The binder covers a mostly helical surface on a bacterial thiamine-binding protein domain-containing protein. Two helical stretches present alanines, serines and a few larger aliphatic side chains, with acidic residues among them. A short loop after the first helix and the target's C-terminal tail complete the site.

The target sequence is: MLAEIQVSPRPSGTDDDRYAHVDAAIAVIESSGLVHEVGAMGTTVQGSPDEIWPLLRAVHEATLAAGADGVTSVIKVGQARGDAGPSILDLVGKFRRGSGECAPAAD

The starting binder, an antibody Fv, is: VH: EVQLVESGAEVKKPGSSVKVSCKASGYTSYLDAIHWVRQAPGQGLEWMGGIIFVGDLTYYAQKFQGRVTITADESTSTAYMELSSLRSEDTAVYYCARINVRKTNAFDVWGQGTTVTVSS VL: QSALTQPASVSGSLGQSVTISCTGTSSDVENLKHLSWYQQHPGKAPNLMIYETTRASGVSNRFSGSKSGNTASLTISGLQAEDEADYYCSSLGSPFRHVFGGGTKLTVL

Computed backbone of the complex, before any changes:
């Protein structure tokens, strides 16, 4: 299963750390050990449905727990029957020149 | 300055359950995770599972899946680990340990350990 | 049965240097993601010494960590008697899996 999540907390951070609430969401993804790629407009995560669905909730809620007054999240999910779906690397690997890896998740 | 204080030692019969508490004192981040690591006498460290306070995101080592339940009460900064269907090989010291995921993915604060003895 | 392999023991004399290795032996930990080192004295809880290559707060600069390929190393220079302890490496595997090495007993001669 692949998921992409973009969190848009209001505000995005604090006076001392302009993107603190967004960074809180990314830190939760990093702690999962799942293969992921942080993009400019969202973060893509790869895993099983049972791993990803609870993670998406925690990522969204992390922004509120960090102190945001509200959050809007955009979530795109792709899932194929019987584990037949592509990996992140399957989809973007041909566009990477000289760097081989997604984020430092286990793979 | 975060400190983790665990509940007291337990002596249990085989087939029973044990619930160990871990209270964090001092500053606590909303992204703190509490993990449970056990150590049988003369043995190494064995990770059991953990919980992130935000969203109550829980995860367990496969070996303990179905026997361990990890919960948290964010309002009291306390995590709990309950291990059921106890066996003599569950005799160990049970540590709680903190990860602040914004800083590291390492166990930077440890509880004092709770000795659980399972004997007939 | 650990996916992180450490030597069972190492020894060194006072004032010398020792190195403890940690090798990832399975695909989910061979990259040694978020590798960390812990010191444990008998009857005490473990203490974080190094996260990746960074020393934890209050840890002597005699302790250093490095990583190359699937192997990480903890180096202790200027050995002192209080360095005699058990040392563990740990890494984050997938999914959500923390793994400890089997541990290394350091004896100071």
């Amino acid at each position: 299963m692949l998921a992409e999540i973009q969190v848009s907390p209001r505000p995005s951070g604090t006076d001392d750390d302009r993107y603190a609430h967004v960074d809180a969401a990314i830190a939760v993804i990093e702690s999962s050990g799942l293969v992921h790629e942080v993009g400019a407009m969202g973060t893509t995560v790869q895993g099983s449905p049972d791993e990803i669905w609870p993670l998406l909730r925690a990522v969204h809620e992390a922004t509120l727990a960090a102190g945001a007054d509200g959050v809007t999240s955009v979530i795109k999910v792709g899932q194929a029957r019987g584990d037949a779906g592509p990996s992140i690397l399957d989809l973007v690997g041909k566009f990477r020149r000289g760097s081989g890896e997604c984020a430092p998740a286990a793979d | 300055e975060v400190q983790l204080v665990e509940s007291g030692a337990e002596v249990k019969k085989p087939g029973s359950s044990v619930k160990v508490s871990c209270k964090a004192s001092g500053y606590t981040s909303y992204l703190d995770a509490i993990h449970w690591v056990r150590q049988a006498p003369g043995q190494g460290l064995e990770w059991m599972g953990g919980i992130i306070f935000v969203g109550d995101l829980t995860y367990y080592a496969q070996k303990f899946q179905g026997r361990v339940t990890i919960t948290a009460d964010e309002s009291t900064s306390t995590a709990y680990m309950e291990l059921s269907s106890l066996r003599s090989e569950d005799t160990a010291v049970y540590y709680c340990a903190r990860i602040n995921v914004r800083k590291t993915n390492a166990f930077d604060v440890w509880g004092q350990g709770t000795t659980v003895t399972v004997s007939s | 049965q650990s996916a992180l392999t450490q030597p069972a023991s190492v020894s060194g004399s006072l004032g010398q240097s020792v190195t403890i290795s940690c090798t990832g032996t399975s695909s989910d930990v061979e990259n040694l993601k978020h590798l960390s080192w812990y010191q444990q004295h008998p009857g005490k809880a473990p203490n974080l010494m190094i996260y990746e290559t960074t020393r934890a707060s209050g840890v002597s600069n005699r302790f250093s960590g490095s990583k190359s390929g699937n192997t990480a190393s903890l180096t202790i220079s200027g050995l002192q008697a209080e360095d005699e302890a058990d040392y563990y490496c740990s890494s984050l595997g997938s999914p959500f899996r923390h793994v400890f090495g089997g541990g290394t007993k350091l004896t100071v001669l």

Numbering runs sequentially along each chain rather than by an antibody scheme. Binder residues carry VH or VL, and all others belong to the target. Every structure and outcome here comes from computation, with no laboratory measurement behind it. Each step makes one edit to the template, meaning the best design so far, and is compared with it.

The binder carrying VH L31V is predicted to underperform the template in binding the target. VH Leu31, in CDR-H1, rests against Ala24. Valine is shorter and branches closer to the backbone, so it may fit less well, but the variant cannot be placed reliably enough to confirm this. Leucine stays.

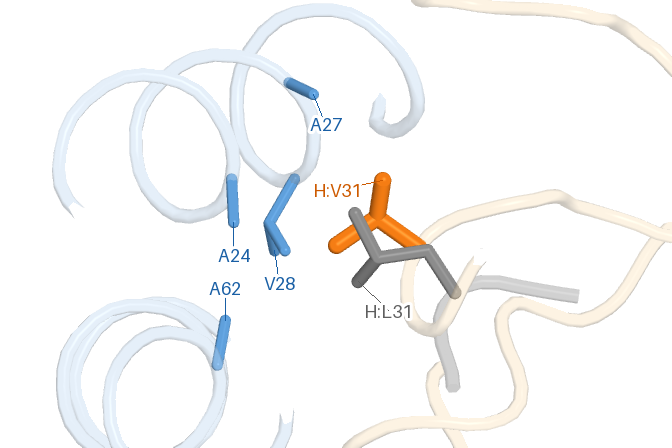
VH L31V is shown with the old side chain in gray, the new one in orange, and target Ala24, Ala27, Val28 and Ala62 in blue. Here and below, any dashes link polar atoms that lie close in one sampled model; the text counts only contacts that most of the models share.

The next step modifies the binder through VL P95Y, and its predicted affinity rises sharply. In CDR-L3, VL Pro95 lies against Glu51 alone. Tyrosine keeps that contact, reaches Leu34 and hydrogen bonds to the Glu51 backbone, while its own backbone bonds to that of Ser32. Neighboring VL Phe96 trades Leu34 for Ser31 and Leu55. The gain plausibly reflects both a larger side chain and a main chain freed from proline's ring. This variant becomes the template.

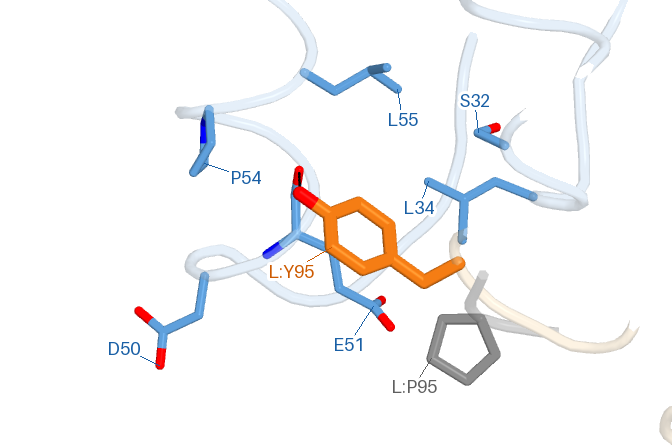
VL P95Y is shown with target Ser32, Leu34, Glu51 and Leu55.

VH V101K is worth a look, because it is predicted to impair binding severely. VH Val101, in CDR-H3, sits against Ala27 and Ser31, a helical turn apart. The lysine variant has no dependable modelled arrangement, but a long, charged side chain seems ill suited to this small, neutral patch. The template is unchanged.

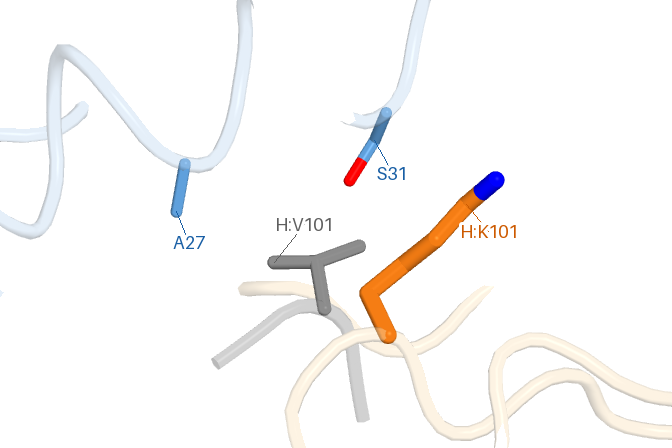
VH V101K is shown with target Ala27 and Ser31.

In the VH V101E variant, predicted recognition of the target is far poorer. Again the complex is too uncertain to say what replaces valine's contacts with Ala27 and Ser31. Since both charges fare badly, the cost may lie in burying a charge of either sign. Valine stays.

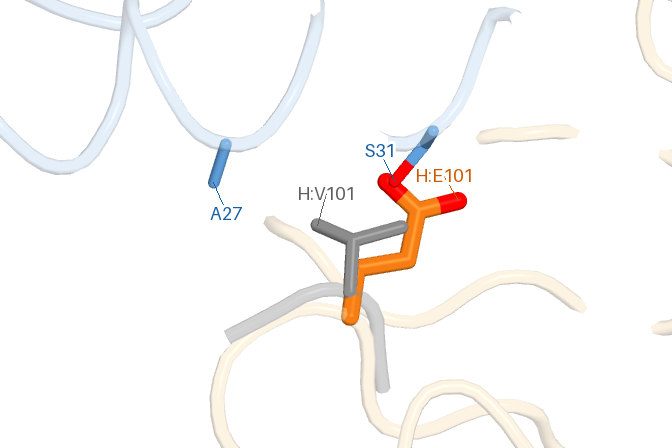
VH V101E is shown with target Ala27 and Ser31.

For VH R102N, the computed verdict is inconsequential. VH Arg102 forms a salt bridge from CDR-H3 to Asp17 in the starting design, but in the current template it leans on Ala24. Asparagine only grazes Asp23, Ala24 and Ala27, which suggests that neither arginine's charge nor its reach is essential here. The edit is not carried forward.

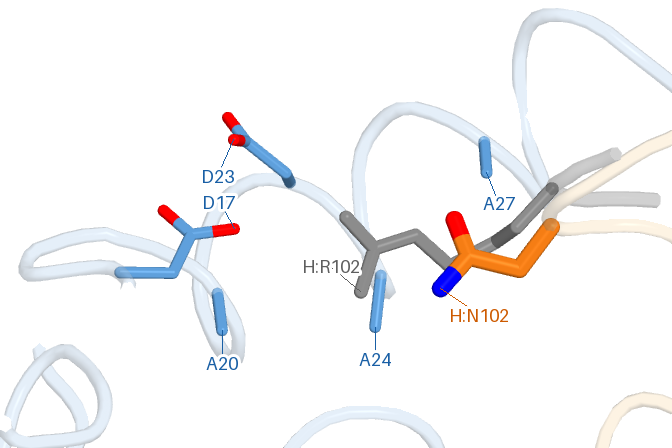
VH R102N is shown with target Asp17, Asp23, Ala24 and Ala27.

With VH V101Y, affinity for the target is expected to decrease. Tyrosine retains valine's contact with Ser31 but gives up Ala27, and VH Arg102 comes away from Ala24. The ring is probably too bulky to let the loop sit as closely against the helix, and the edit is set aside.

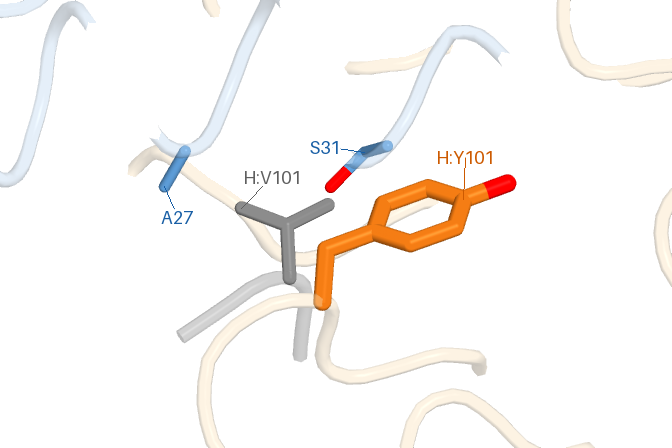
VH V101Y is shown with target Ala27 and Ser31.

Carrying VH I52L, the binder outperforms the template in predicted binding. VH Ile52, in CDR-H2, has no consistent contact with the target, whereas leucine just brushes Val28. Moving the branch point outward may ease the fit at the same size and hydrophobicity, though so faint a contact hardly explains the gain. Leucine joins the template.

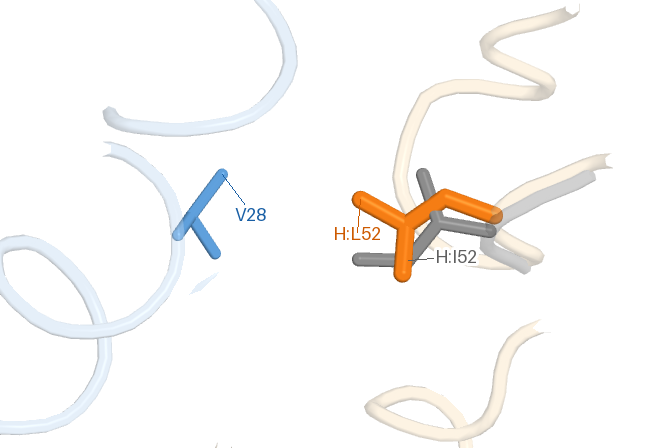
VH I52L is shown with target Val28.

When the binder is modified through VL G93H, its computed affinity holds steady. VL Gly93, in CDR-L3, skims Ser32 and Gly33, and histidine instead skims Ala106 in the tail. A salt bridge between VL Arg97 and Glu51 disappears without evident net cost. Neither residue at this position engages the target much, and glycine is retained.

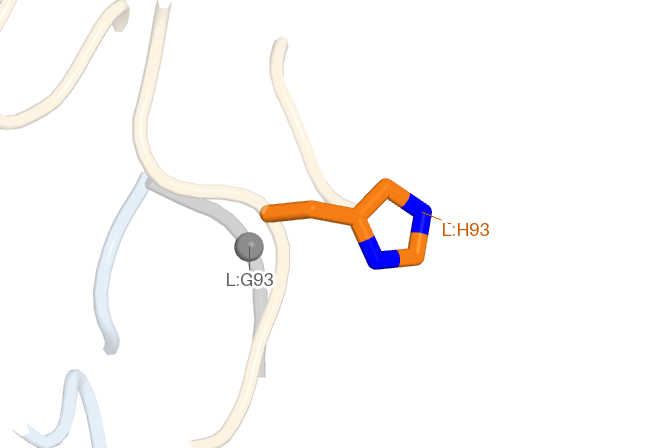
VL G93H is shown with no target residue near enough to draw.

VL K33S merits a look, because it leaves predicted binding about where it is. VL Lys33, in CDR-L1, hydrogen bonds to the backbone of Gly33, while the shorter serine lies against Ala106. Elsewhere VH Leu31 gains Ala62 and VH Tyr30 loses Ala66. These exchanges may roughly cancel, and the template keeps lysine.

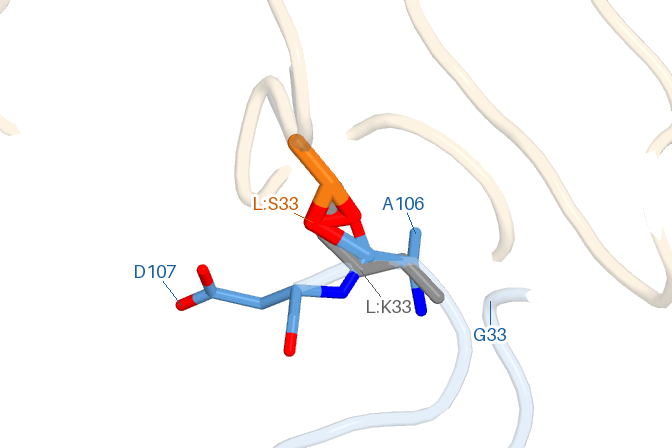
VL K33S is shown with target Gly33, Ala106 and Asp107.

In the VH Y30K variant, modelled recognition of the target is better. VH Tyr30, in CDR-H1, covers Ala65 and Ala66, and lysine keeps only Ala65. However, VH Leu31 now settles against Ala62 and Ala65, and VL Lys33 picks up Ala105. Removing the ring may help the adjacent leucine seat itself, and a positive charge may suit this acidic target, although no salt bridge appears. The edit enters the template.

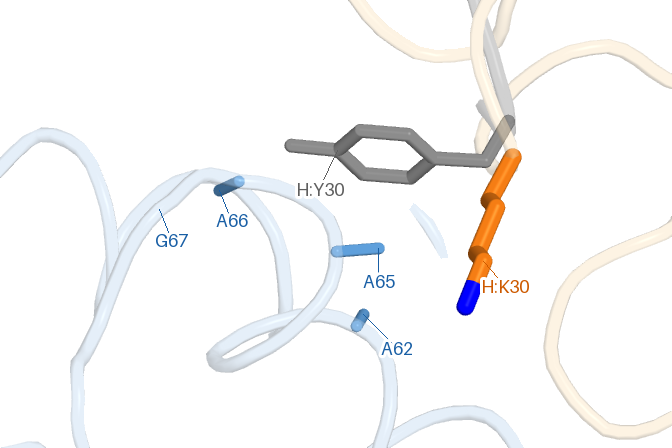
VH Y30K is shown with target Ala62, Ala65 and Ala66.

The computed verdict on VH L52W is strongly detrimental. VH Leu52 lightly touches Val28 and Ala58, whereas tryptophan presses on Val28. Meanwhile VH Val101 loses Ser31 and VH Arg102 loses Ala27. The indole appears to make its own contact at the expense of CDR-H3, so leucine remains.

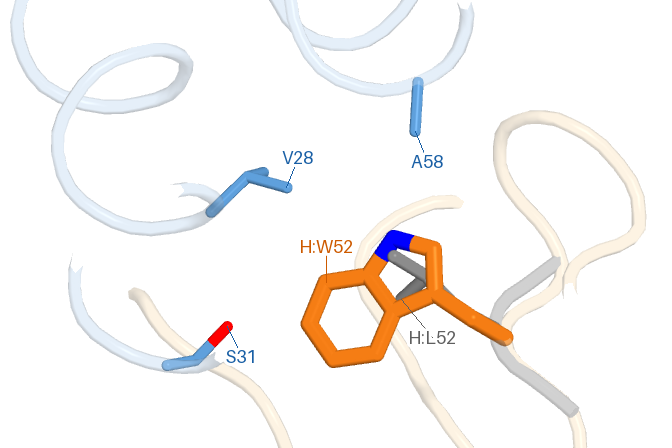
VH L52W is shown with target Val28, Ser31 and Ala58.

In the event of VL F96N, affinity is predicted to decrease. VL Phe96 lies against Ser31, Ser32 and Leu55 and shares a main-chain hydrogen bond with Ser32. Asparagine holds no lasting contact, and the hydrogen bonds from VH Gly55 to Glu61 and from VH Arg102 to Ala20 also go. A small polar group seemingly cannot span the two helices as the ring does. Phenylalanine stays.

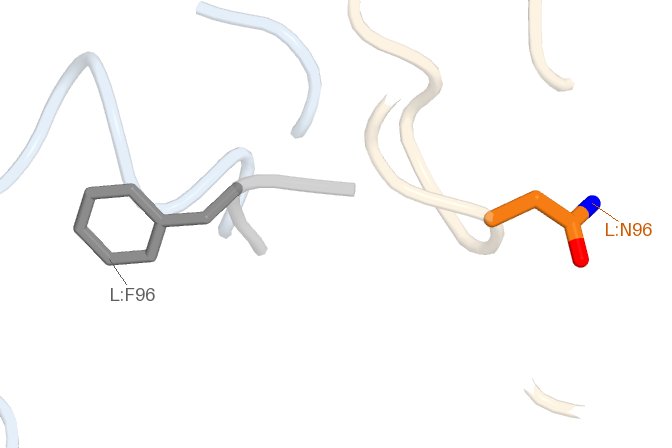
VL F96N is shown with the old binder laid onto the new pose and no target residue near enough to draw.

The binder carrying VL Y95R is predicted to underperform the template by a wide margin. Arginine still meets Leu34 and Glu51, but it lacks tyrosine's hydrogen bond to the Glu51 backbone, and its main-chain partner shifts from Ser32 to Gly33. VH Gly55, VH Arg102 and VH Asn105 lose their hydrogen bonds too. A positive charge beside Glu51 apparently cannot make up for the altered seating, and the edit is dropped.

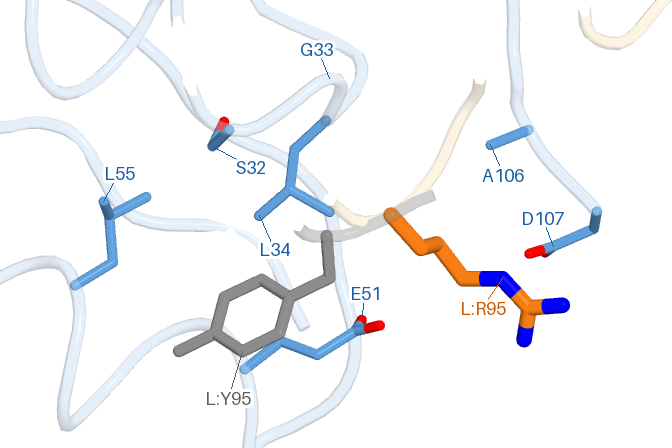
VL Y95R is shown with target Ser32, Gly33, Leu34 and Glu51.

Modified through VH L31E, the binder falls steeply in predicted affinity. VH Leu31 nestles against Ala62 and Ala65, while glutamate only grazes these, Ala24 and Ala66. Alanine methyl groups offer a carboxylate nothing in exchange for the water it must shed, which likely accounts for the loss. The template keeps leucine.

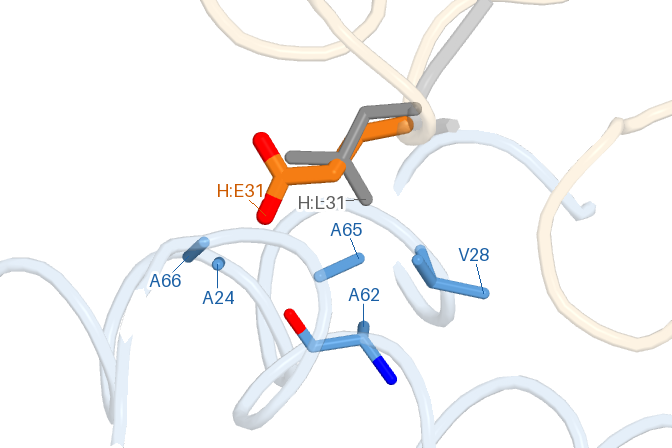
VH L31E is shown with target Ala24, Ala62, Ala65 and Ala66.

VH V101D deserves a look, because it greatly impairs modelled binding. Aspartate scarcely reaches Ala27 and Ser31, where valine sits snugly, and VH Arg102 loses its hold on Ala20 and Ala27. Since aspartate is close to valine in size, charge and polarity look more responsible than bulk. Valine is retained.

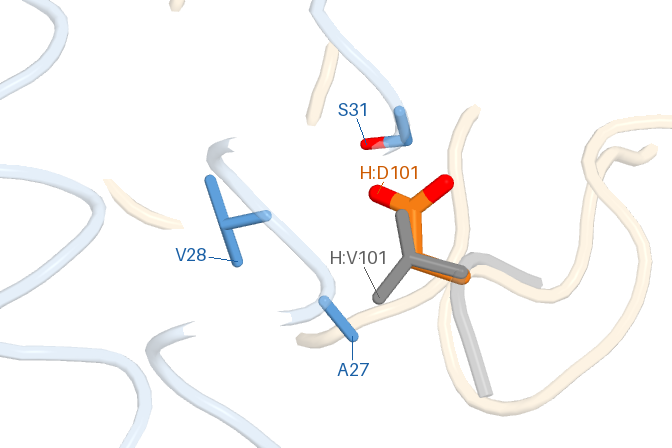
VH V101D is shown with target Ala27, Val28 and Ser31.

In the VL Y95V variant, predicted recognition is much poorer. Valine preserves the contacts with Leu34 and Glu51 but makes neither of tyrosine's hydrogen bonds, and VL Lys33 leaves Ala105 and Ala106. Nonpolar contact alone seems insufficient, and branching near the backbone may hinder the pairing with Ser32. Tyrosine stays.

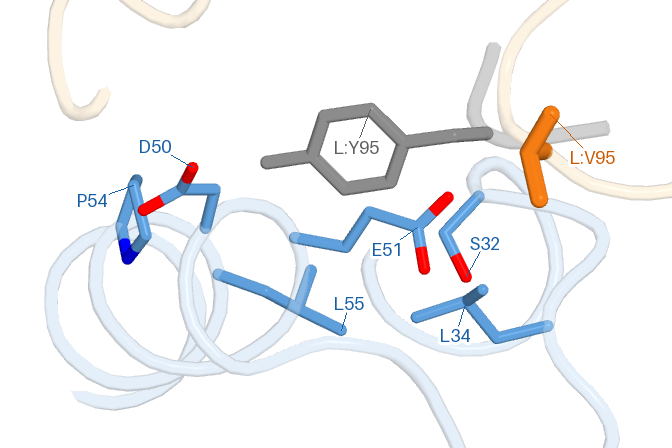
VL Y95V is shown with target Ser32, Leu34, Glu51 and Leu55.

For VL Y95G, the computed verdict is detrimental. Glycine loses tyrosine's hydrogen bonds and only skims Ser32, Gly33, Leu34 and Glu51. The penalty is nonetheless smaller than for arginine or valine, suggesting that an ill-fitting side chain disturbs this loop more than an absent one. The template is unchanged.

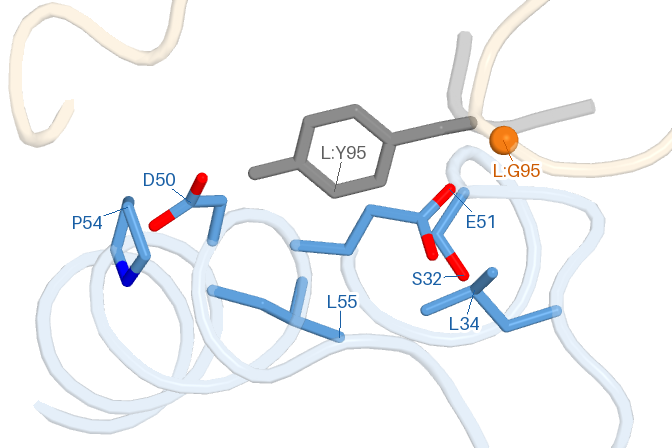
VL Y95G is shown with target Ser32, Leu34, Glu51 and Leu55.

The best design overall carries VL P95Y, VH I52L and VH Y30K. It is predicted to bind far better than the starting design, and its interface is modelled with confidence.

Its sequence is: VH: EVQLVESGAEVKKPGSSVKVSCKASGYTSKLDAIHWVRQAPGQGLEWMGGILFVGDLTYYAQKFQGRVTITADESTSTAYMELSSLRSEDTAVYYCARINVRKTNAFDVWGQGTTVTVSS VL: QSALTQPASVSGSLGQSVTISCTGTSSDVENLKHLSWYQQHPGKAPNLMIYETTRASGVSNRFSGSKSGNTASLTISGLQAEDEADYYCSSLGSYFRHVFGGGTKLTVL

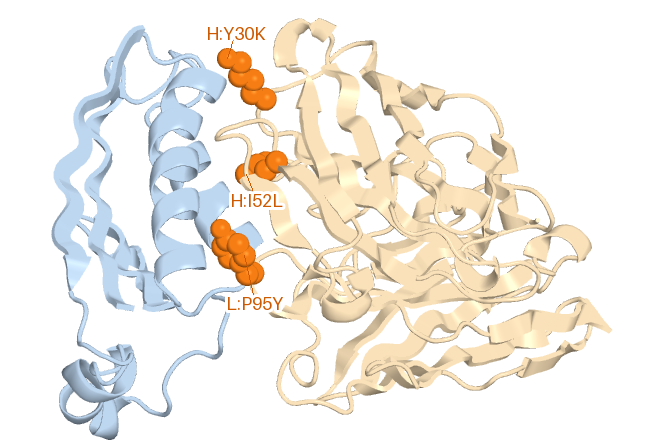
The whole final complex is shown with the target in pale blue, the binder in pale orange, and the side chains from VL P95Y, VH I52L and VH Y30K as orange spheres.

Against this target, the predictions favor a pair of aromatic residues in CDR-L3. VL Tyr95 covers Leu34 and Glu51, VL Phe96 spans Ser31, Ser32 and Leu55, and both pair their backbones with Ser32. Proline, arginine, valine and glycine all rank below tyrosine at VL position 95, as does asparagine below phenylalanine at VL position 96.

On the alanine-rich helical faces, the predictions favor aliphatic side chains of closely matched size: VH Val101 against Ala27 and Ser31, VH Leu31 against Ala62 and Ala65, and VH Leu52 near Val28. Lysine is preferred to tyrosine at VH position 30. VH position 102 and VL positions 33 and 93 look more permissive, though each judgment rests on a single substitution. The changes to avoid are a charge of either sign at VH position 101, an acidic or shortened side chain at VH position 31, and large rings at VH positions 52 and 101.